# Shaping a minibinder for a cyclic nucleotide-binding domain-containing protein

The target is a cyclic nucleotide-binding domain-containing protein.

Target sequence: MIEIMSSSIFDQLRPKASASRSFEKGEYLFHQGDSIHVLALVVEGYVHLMRFQEDGHSAVLQRAGPMSVLAEASVFSEKYHCDAIAMTAGRALFVPIGTLRQLLEREPAFALEWINHISGELKKVRTRAEILALRSVGARLDAWITVNEGLLPPKGQWKSLAAEIGVSPEALYREIARRPASSR

Starting binder sequence: MSEFEKFFTPEERVLIRFRQRFFKVMRANEKRREALRAAGLDGEAEKLPDLGPLYIRLKRELKKVLEAFR

Every structure and outcome here is a computer prediction, with no laboratory measurement behind it.

## The helical face of the binder

In the starting binder, our first baseline, E12 hydrogen-bonds to target S35 and H37, K63 bonds to the backbone of target G33, and E67 grazes target K79. True or false: E12G/K63D/E67K changes predicted binding very little.

False; it deteriorates sharply, and no reliable bound structure emerges. Glycine and aspartate probably cannot keep those hydrogen bonds, and glycine may also loosen helix 2, but the three effects cannot be separated.

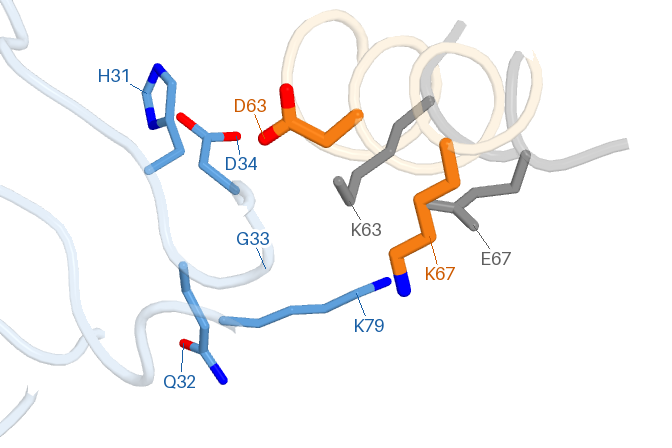
K63D/E67K on the baseline's pose near target H31, G33, D34 and K79, with old side chains gray, new ones orange and target residues blue. In every panel, a dashed line is a polar contact in that particular model; the discussion ignores those that don't recur across predictions.

Binder F4, in helix 1, rests against target R21 and F94, while Q20 in helix 2 has no lasting partner. Can you tell me whether F4Y/Q20R damages the interface?

No, it likely benefits binding, and this design becomes the baseline. Y4 keeps the ring contacts and adds a hydrogen bond to target R21. R20 forms a salt bridge with target E27, though it also lies against the like-charged R21, and binder Y55 loses its packing with target Y28. Either new polar link could explain the gain.

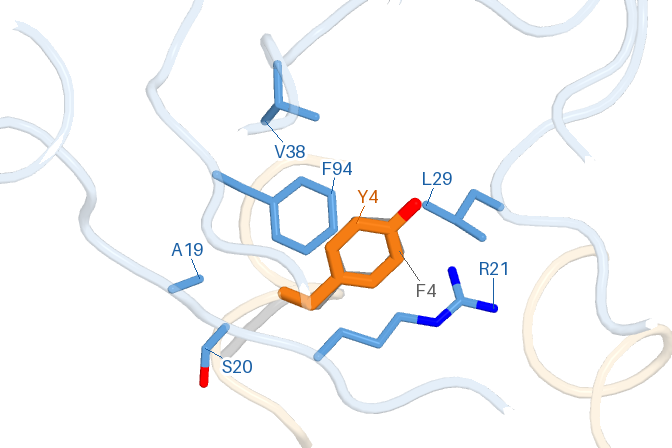
F4Y among target A19, R21, L29, V38 and F94.

Binder E3 lies against target A19, and Y55 in helix 4 both touches and hydrogen-bonds to target H31. Should I expect E3L/Y55N to boost binding?

No, expect a steep decline, with no dependable placement of the binder. Asparagine is probably too short to replace the tyrosine's ring and hydroxyl, although the leucine may contribute too.

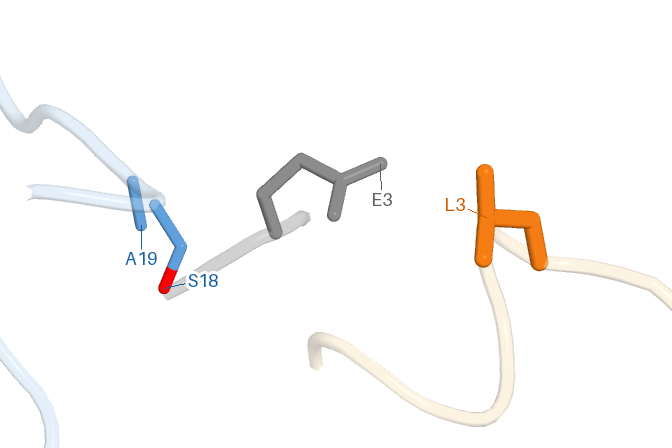
E3L on the baseline's pose beside target S18 and A19.

In the binder's helix 4, K59 leans on target H31, and F69 makes no consistent contact. Before I order K59R/F69M, does it hurt binding?

No, it is predicted to help, and both changes join the baseline. R59 stays against target H31 and gains a salt bridge to target D34, plausibly through arginine's longer reach. Binder Y55 regains target Y28. Meanwhile, binder R19 leaves target H31 and D34 and nears target R21, and binder R20 loses its bridge to target E27. M69 stays off the interface, so R59 is the likelier cause, though it is not tested alone.

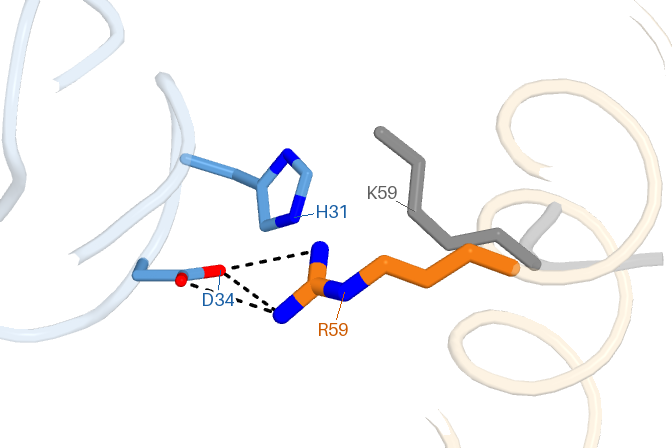
K59R with target H31 and D34.

## Around the target's loop from E24 to H37

Binder E12 hydrogen-bonds to target S35 and H37, while K63 now holds both the backbone of target G33 and the charge of target D34. Any binding penalty from E12N/K63Q?

Yes, a heavy predicted penalty, and the complex becomes uncertain. Both amides can still form hydrogen bonds, which suggests that charge or reach matters at one or both positions.

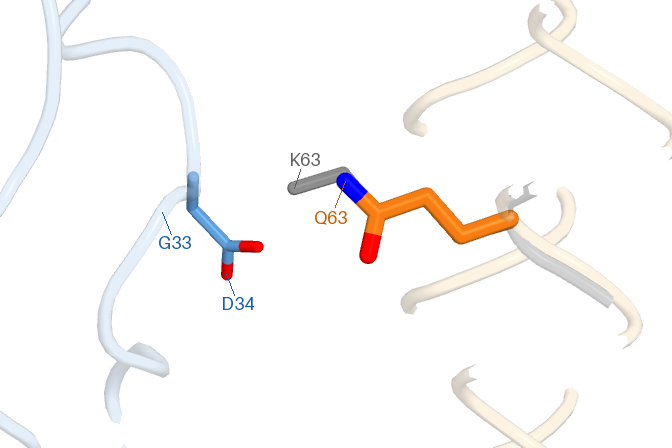
K63Q on the baseline's pose near target G33 and D34.

Binder E3 touches target A19, F8 in the loop after helix 1 sits against target H37, and R59 engages target H31 and D34. True or false: E3I/F8L/R59S makes little difference to binding.

False; predicted binding falls a long way, leaving no trustworthy pose. Serine cannot supply the salt bridge, and leucine offers the histidine no flat ring, so either loss could be responsible.

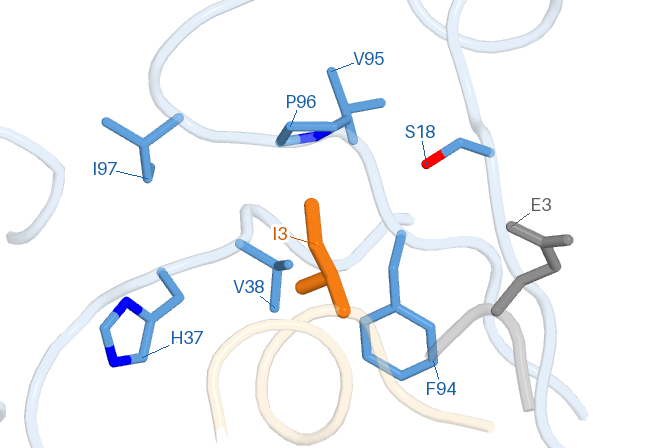
E3I on the baseline's pose with target S18, H37, V38, F94 and P96.

Binder Y4 contacts target R21 and F94. R19 lies along target Y28 and bonds to the backbone of target L29, while K63 holds target G33 and D34. Could you say whether Y4F/R19K/K63L damages the interface?

Yes, binding likely suffers, although a bound structure is still modelled. F4 keeps the same packing, K19 touches target Y28 and bonds to its backbone, and binder R20 recovers its contacts with target R21 and E27. L63 has no stable partner, making the lost lysine contacts a plausible, unproven cause.

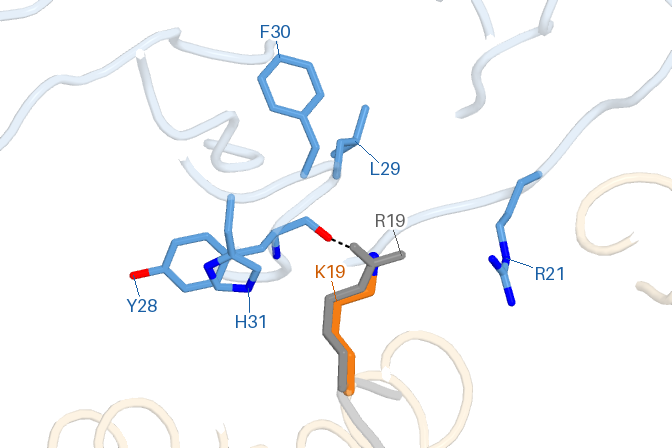
R19K among target R21, Y28, L29, F30 and H31.

In the binder's helix 2, E12 bonds to target S35 and H37, and F23 covers target E24, G26 and E27. Should I expect stronger binding from E12V/F23L?

No, expect a large drop, with the binder's position unresolved. Valine's side chain cannot hydrogen-bond, and leucine may cover the surface around the target's glycine less well than a flat ring does.

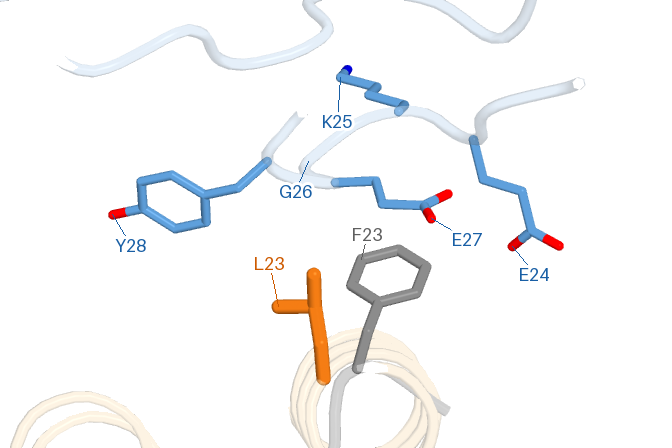
F23L on the baseline's pose against target E24 through Y28.

Binder F8 and E12 both meet target H37, and E12 also bonds to target S35. Before F8Y/E12I goes on the order sheet, does it hurt binding?

Yes, predicted binding suffers badly, and no convincing complex forms. Tyrosine preserves the ring, so suspicion falls first on the missing glutamate, though the added hydroxyl might also fit poorly.

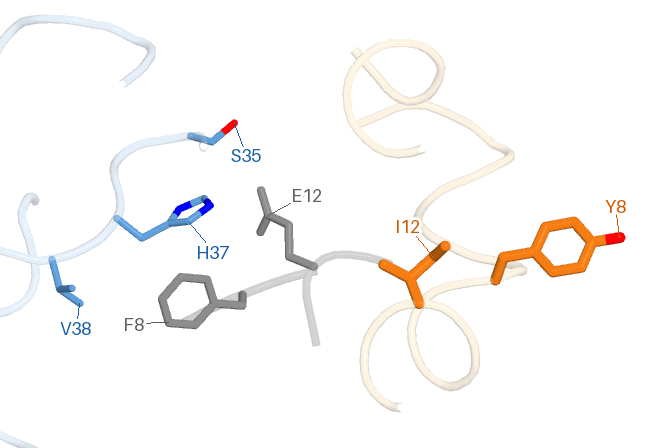
F8Y/E12I on the baseline's pose beside target S35, H37 and V38.

Binder F8 presses on target H37, and K63 grips target G33 and D34 in the same loop. Does F8S/K63Q carry a binding penalty?

Yes, a severe one is predicted, with no clear docking arrangement. Serine removes most of the packing surface and glutamine removes the charge, probably loosening the hold on this loop at two points.

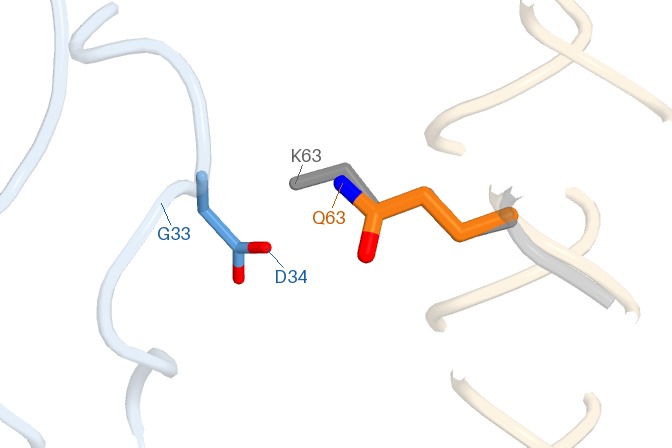
K63Q overlaid on the baseline's pose with target G33 and D34.

## The V38–P96 patch and the Y28 ring on the target

Binder F7, in helix 1, nestles against target V38 and P96, while R19 contacts target Y28 and the L29 backbone. True or false: F7L/R19L leaves binding much as it is.

False; computed binding deteriorates greatly, and the new contacts cannot be read reliably. L7 may be too small for the nonpolar patch, and the L19 side chain cannot donate a hydrogen bond.

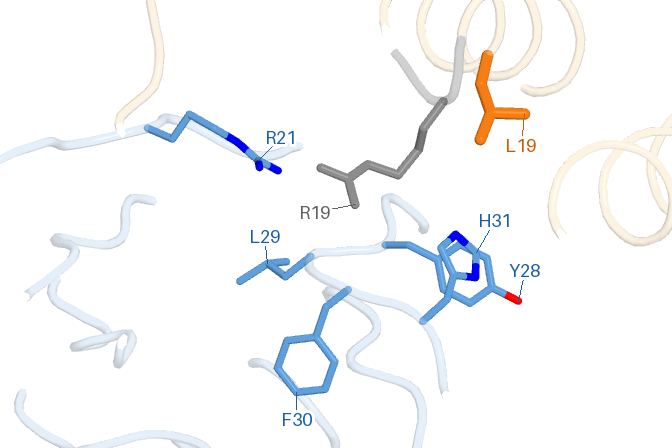
R19L on the baseline's pose near target R21, Y28, L29 and H31.

The baseline still has F7 on target V38 and P96, and R19 on target Y28 and L29. Would you be able to tell me whether F7T/R19L harms the interface?

Yes, binding likely suffers greatly, again without a credible pose. Threonine offers even less nonpolar surface than leucine, but both designs share R19L, which alone could account for both results.

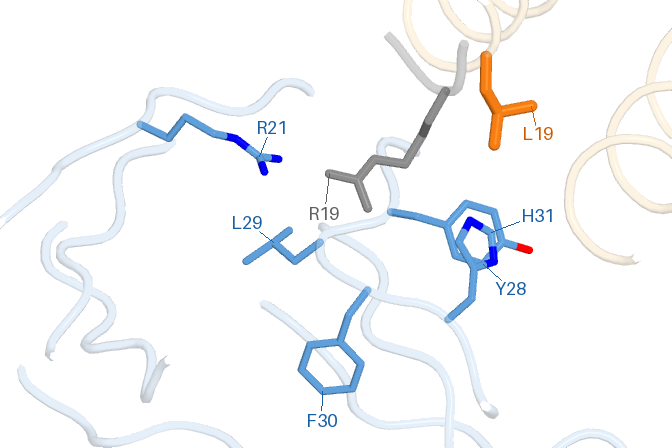
R19L overlaid on the baseline's pose with target R21 and Y28 through H31.

Binder F7 covers target V38 and P96, M26 in helix 2 has no regular target partner, and I56 in helix 4 touches target Y28. Should I expect a boost from F7L/M26I/I56L?

No, expect much weaker binding and an ill-defined complex. R19 is intact here and all three changes stay hydrophobic, which points toward the lost F7 ring. An effect of I26 on the binder's own fold remains possible.

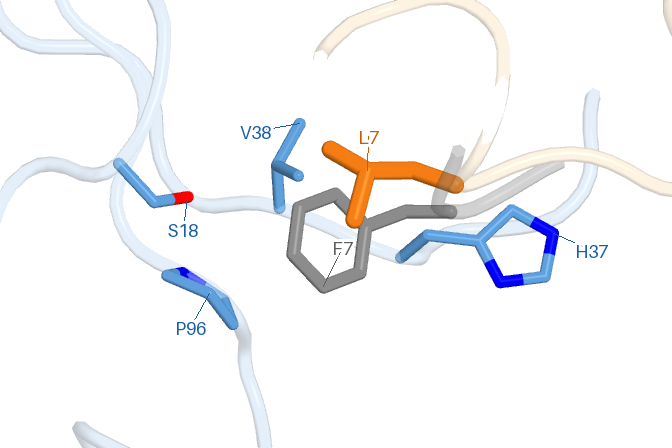
F7L among target S18, H37, V38 and P96.

Binder R20 now only brushes target E27, L41 sits in a loop without lasting target contact, and I56 rests on target Y28. Before I order R20Q/L41M/I56L, will it hurt binding?

No, it helps in the prediction, and this design becomes the baseline. Q20 skims target R21, L56 lightly meets target Y28 and H31, and M41 finds no partner. These contacts do not explain the gain. The result does suggest that R20 is dispensable and that I56L is not the main problem in the preceding design.

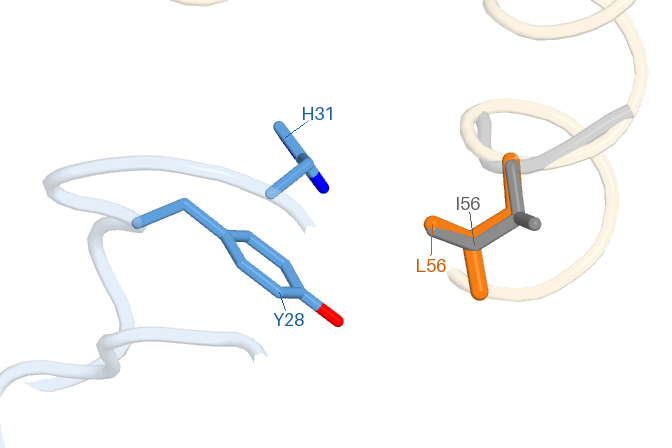
I56L beside target Y28 and H31.

## The target's E24–E27 stretch and its neighbors

Binder F8 meets target H37, F23 spans target E24, G26 and E27, and K63 bonds to target G33 and D34. Any cost to binding from F8H/F23A/K63T?

Yes, a large computed cost, and the binder has no settled position. Alanine strips away a ring, threonine lacks lysine's reach and charge, and histidine is more polar than phenylalanine, so several contacts may weaken together.

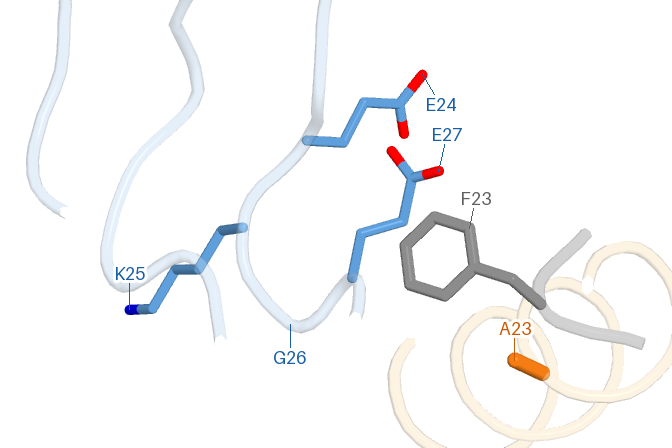
F23A on the baseline's pose against target E24, K25, G26 and E27.

Binder Q20 grazes target R21, M41 has no steady partner, and L56 just reaches target Y28 and H31. True or false: Q20R/M41L/L56F changes binding very little.

True, by prediction, and the baseline stays. R20 touches target R21, bridges to target E27 and bonds to the backbone of target S22. F56 packs against target Y28 and H31, and binder E12 picks up a bond to target S35. However, binder Y55 loses target Y28, and K63 loses target G33 and D34, so gains and losses may cancel.

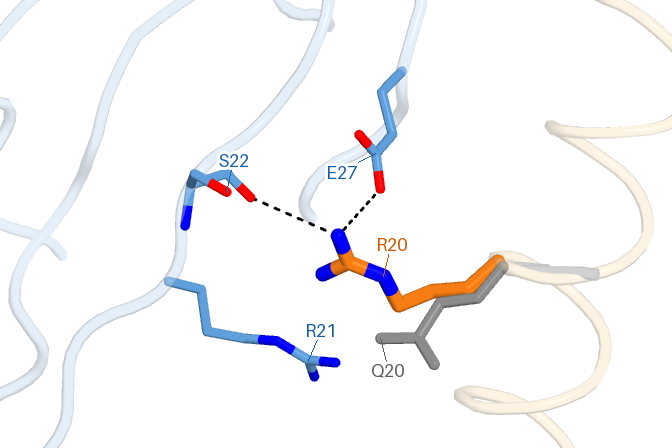
Q20R with target R21, S22 and E27.

Binder Y4 lies against target R21 and F94, and F23 against target E24, G26 and E27. Can you tell whether Y4F/F23H damages the interface?

Yes, binding likely suffers severely, with no reliable structure to inspect. Other designs dock with F4, so the smaller, more polar H23 is the stronger suspect.

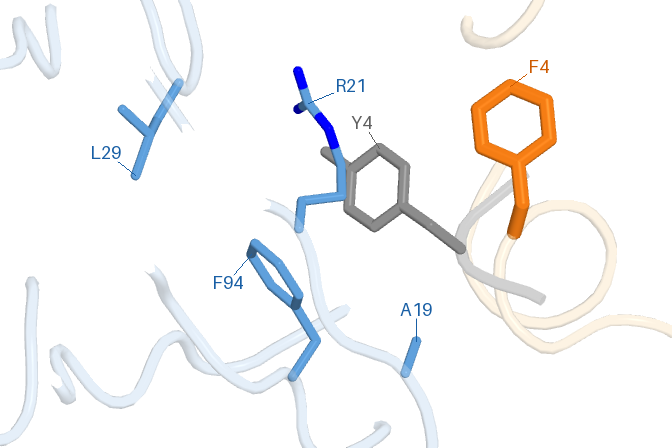
Y4F on the baseline's pose near target A19, R21, L29 and F94.

Binder F7 contacts target V38 and P96, F23 covers target E24, G26 and E27, and Y55 engages target Y28 and H31. Should I expect F7W/F23I/Y55T to improve binding?

No, expect a major decline and no assured binding mode. Tryptophan may be too bulky for its patch, while isoleucine and threonine replace broad rings with branched side chains less suited to helices.

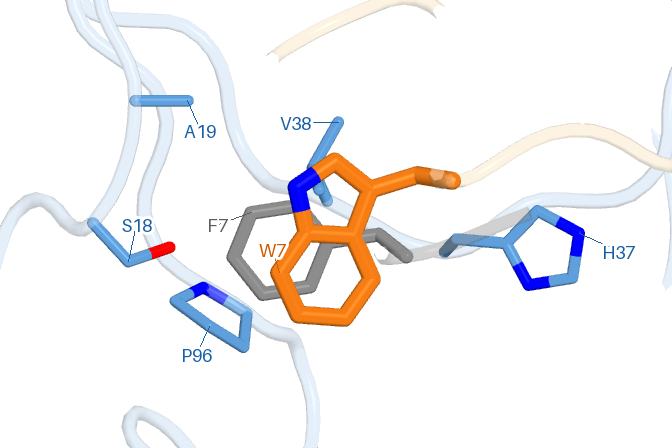
F7W among target S18, A19, H37, V38 and P96.

## The whole interface

The best design overall is the baseline reached with R20Q/L41M/I56L. It differs from the start by F4Y/L41M/I56L/K59R/F69M, has a confidently modelled interface, and is predicted to bind far better.

Its sequence: MSEYEKFFTPEERVLIRFRQRFFKVMRANEKRREALRAAGMDGEAEKLPDLGPLYLRLRRELKKVLEAMR

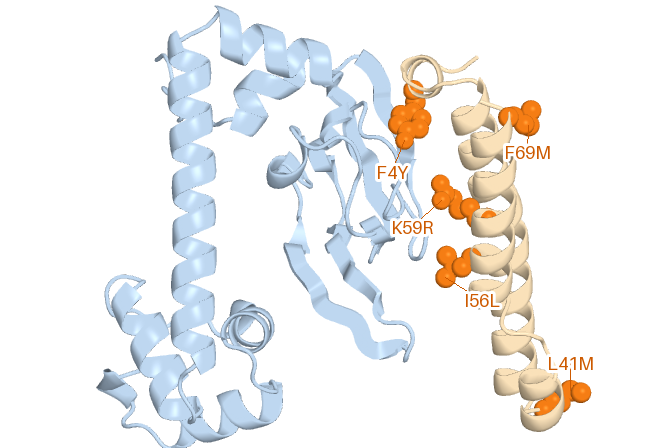
The final complex, with the target pale blue, the binder pale orange and side chains that differ from the start as orange spheres.

The predictions favor a binder that spreads aromatic rings across the site: Y4 on target R21 and F94, F7 on target V38 and P96, F8 on target H37, F23 over target E24, G26 and E27, and Y55 on target Y28 and H31.

They also favor long, charged side chains along the target's loop. Binder E12 hydrogen-bonds to target H37, R19 to the backbone of target Y28 and L29, and K63 to that of target G33. Binder R59 and K63 pair with target D34, and binder R27, which is never varied, pairs with target E24.

Binder positions 20, 41 and 56 appear more forgiving, though extra contacts there may displace existing ones. Because the changes come in groups, each position's role remains an inference. On that evidence, the predictions favor avoiding smaller replacements for the rings at 7, 8, 23 and 55, and avoiding short or uncharged side chains at 12, 19, 59 and 63.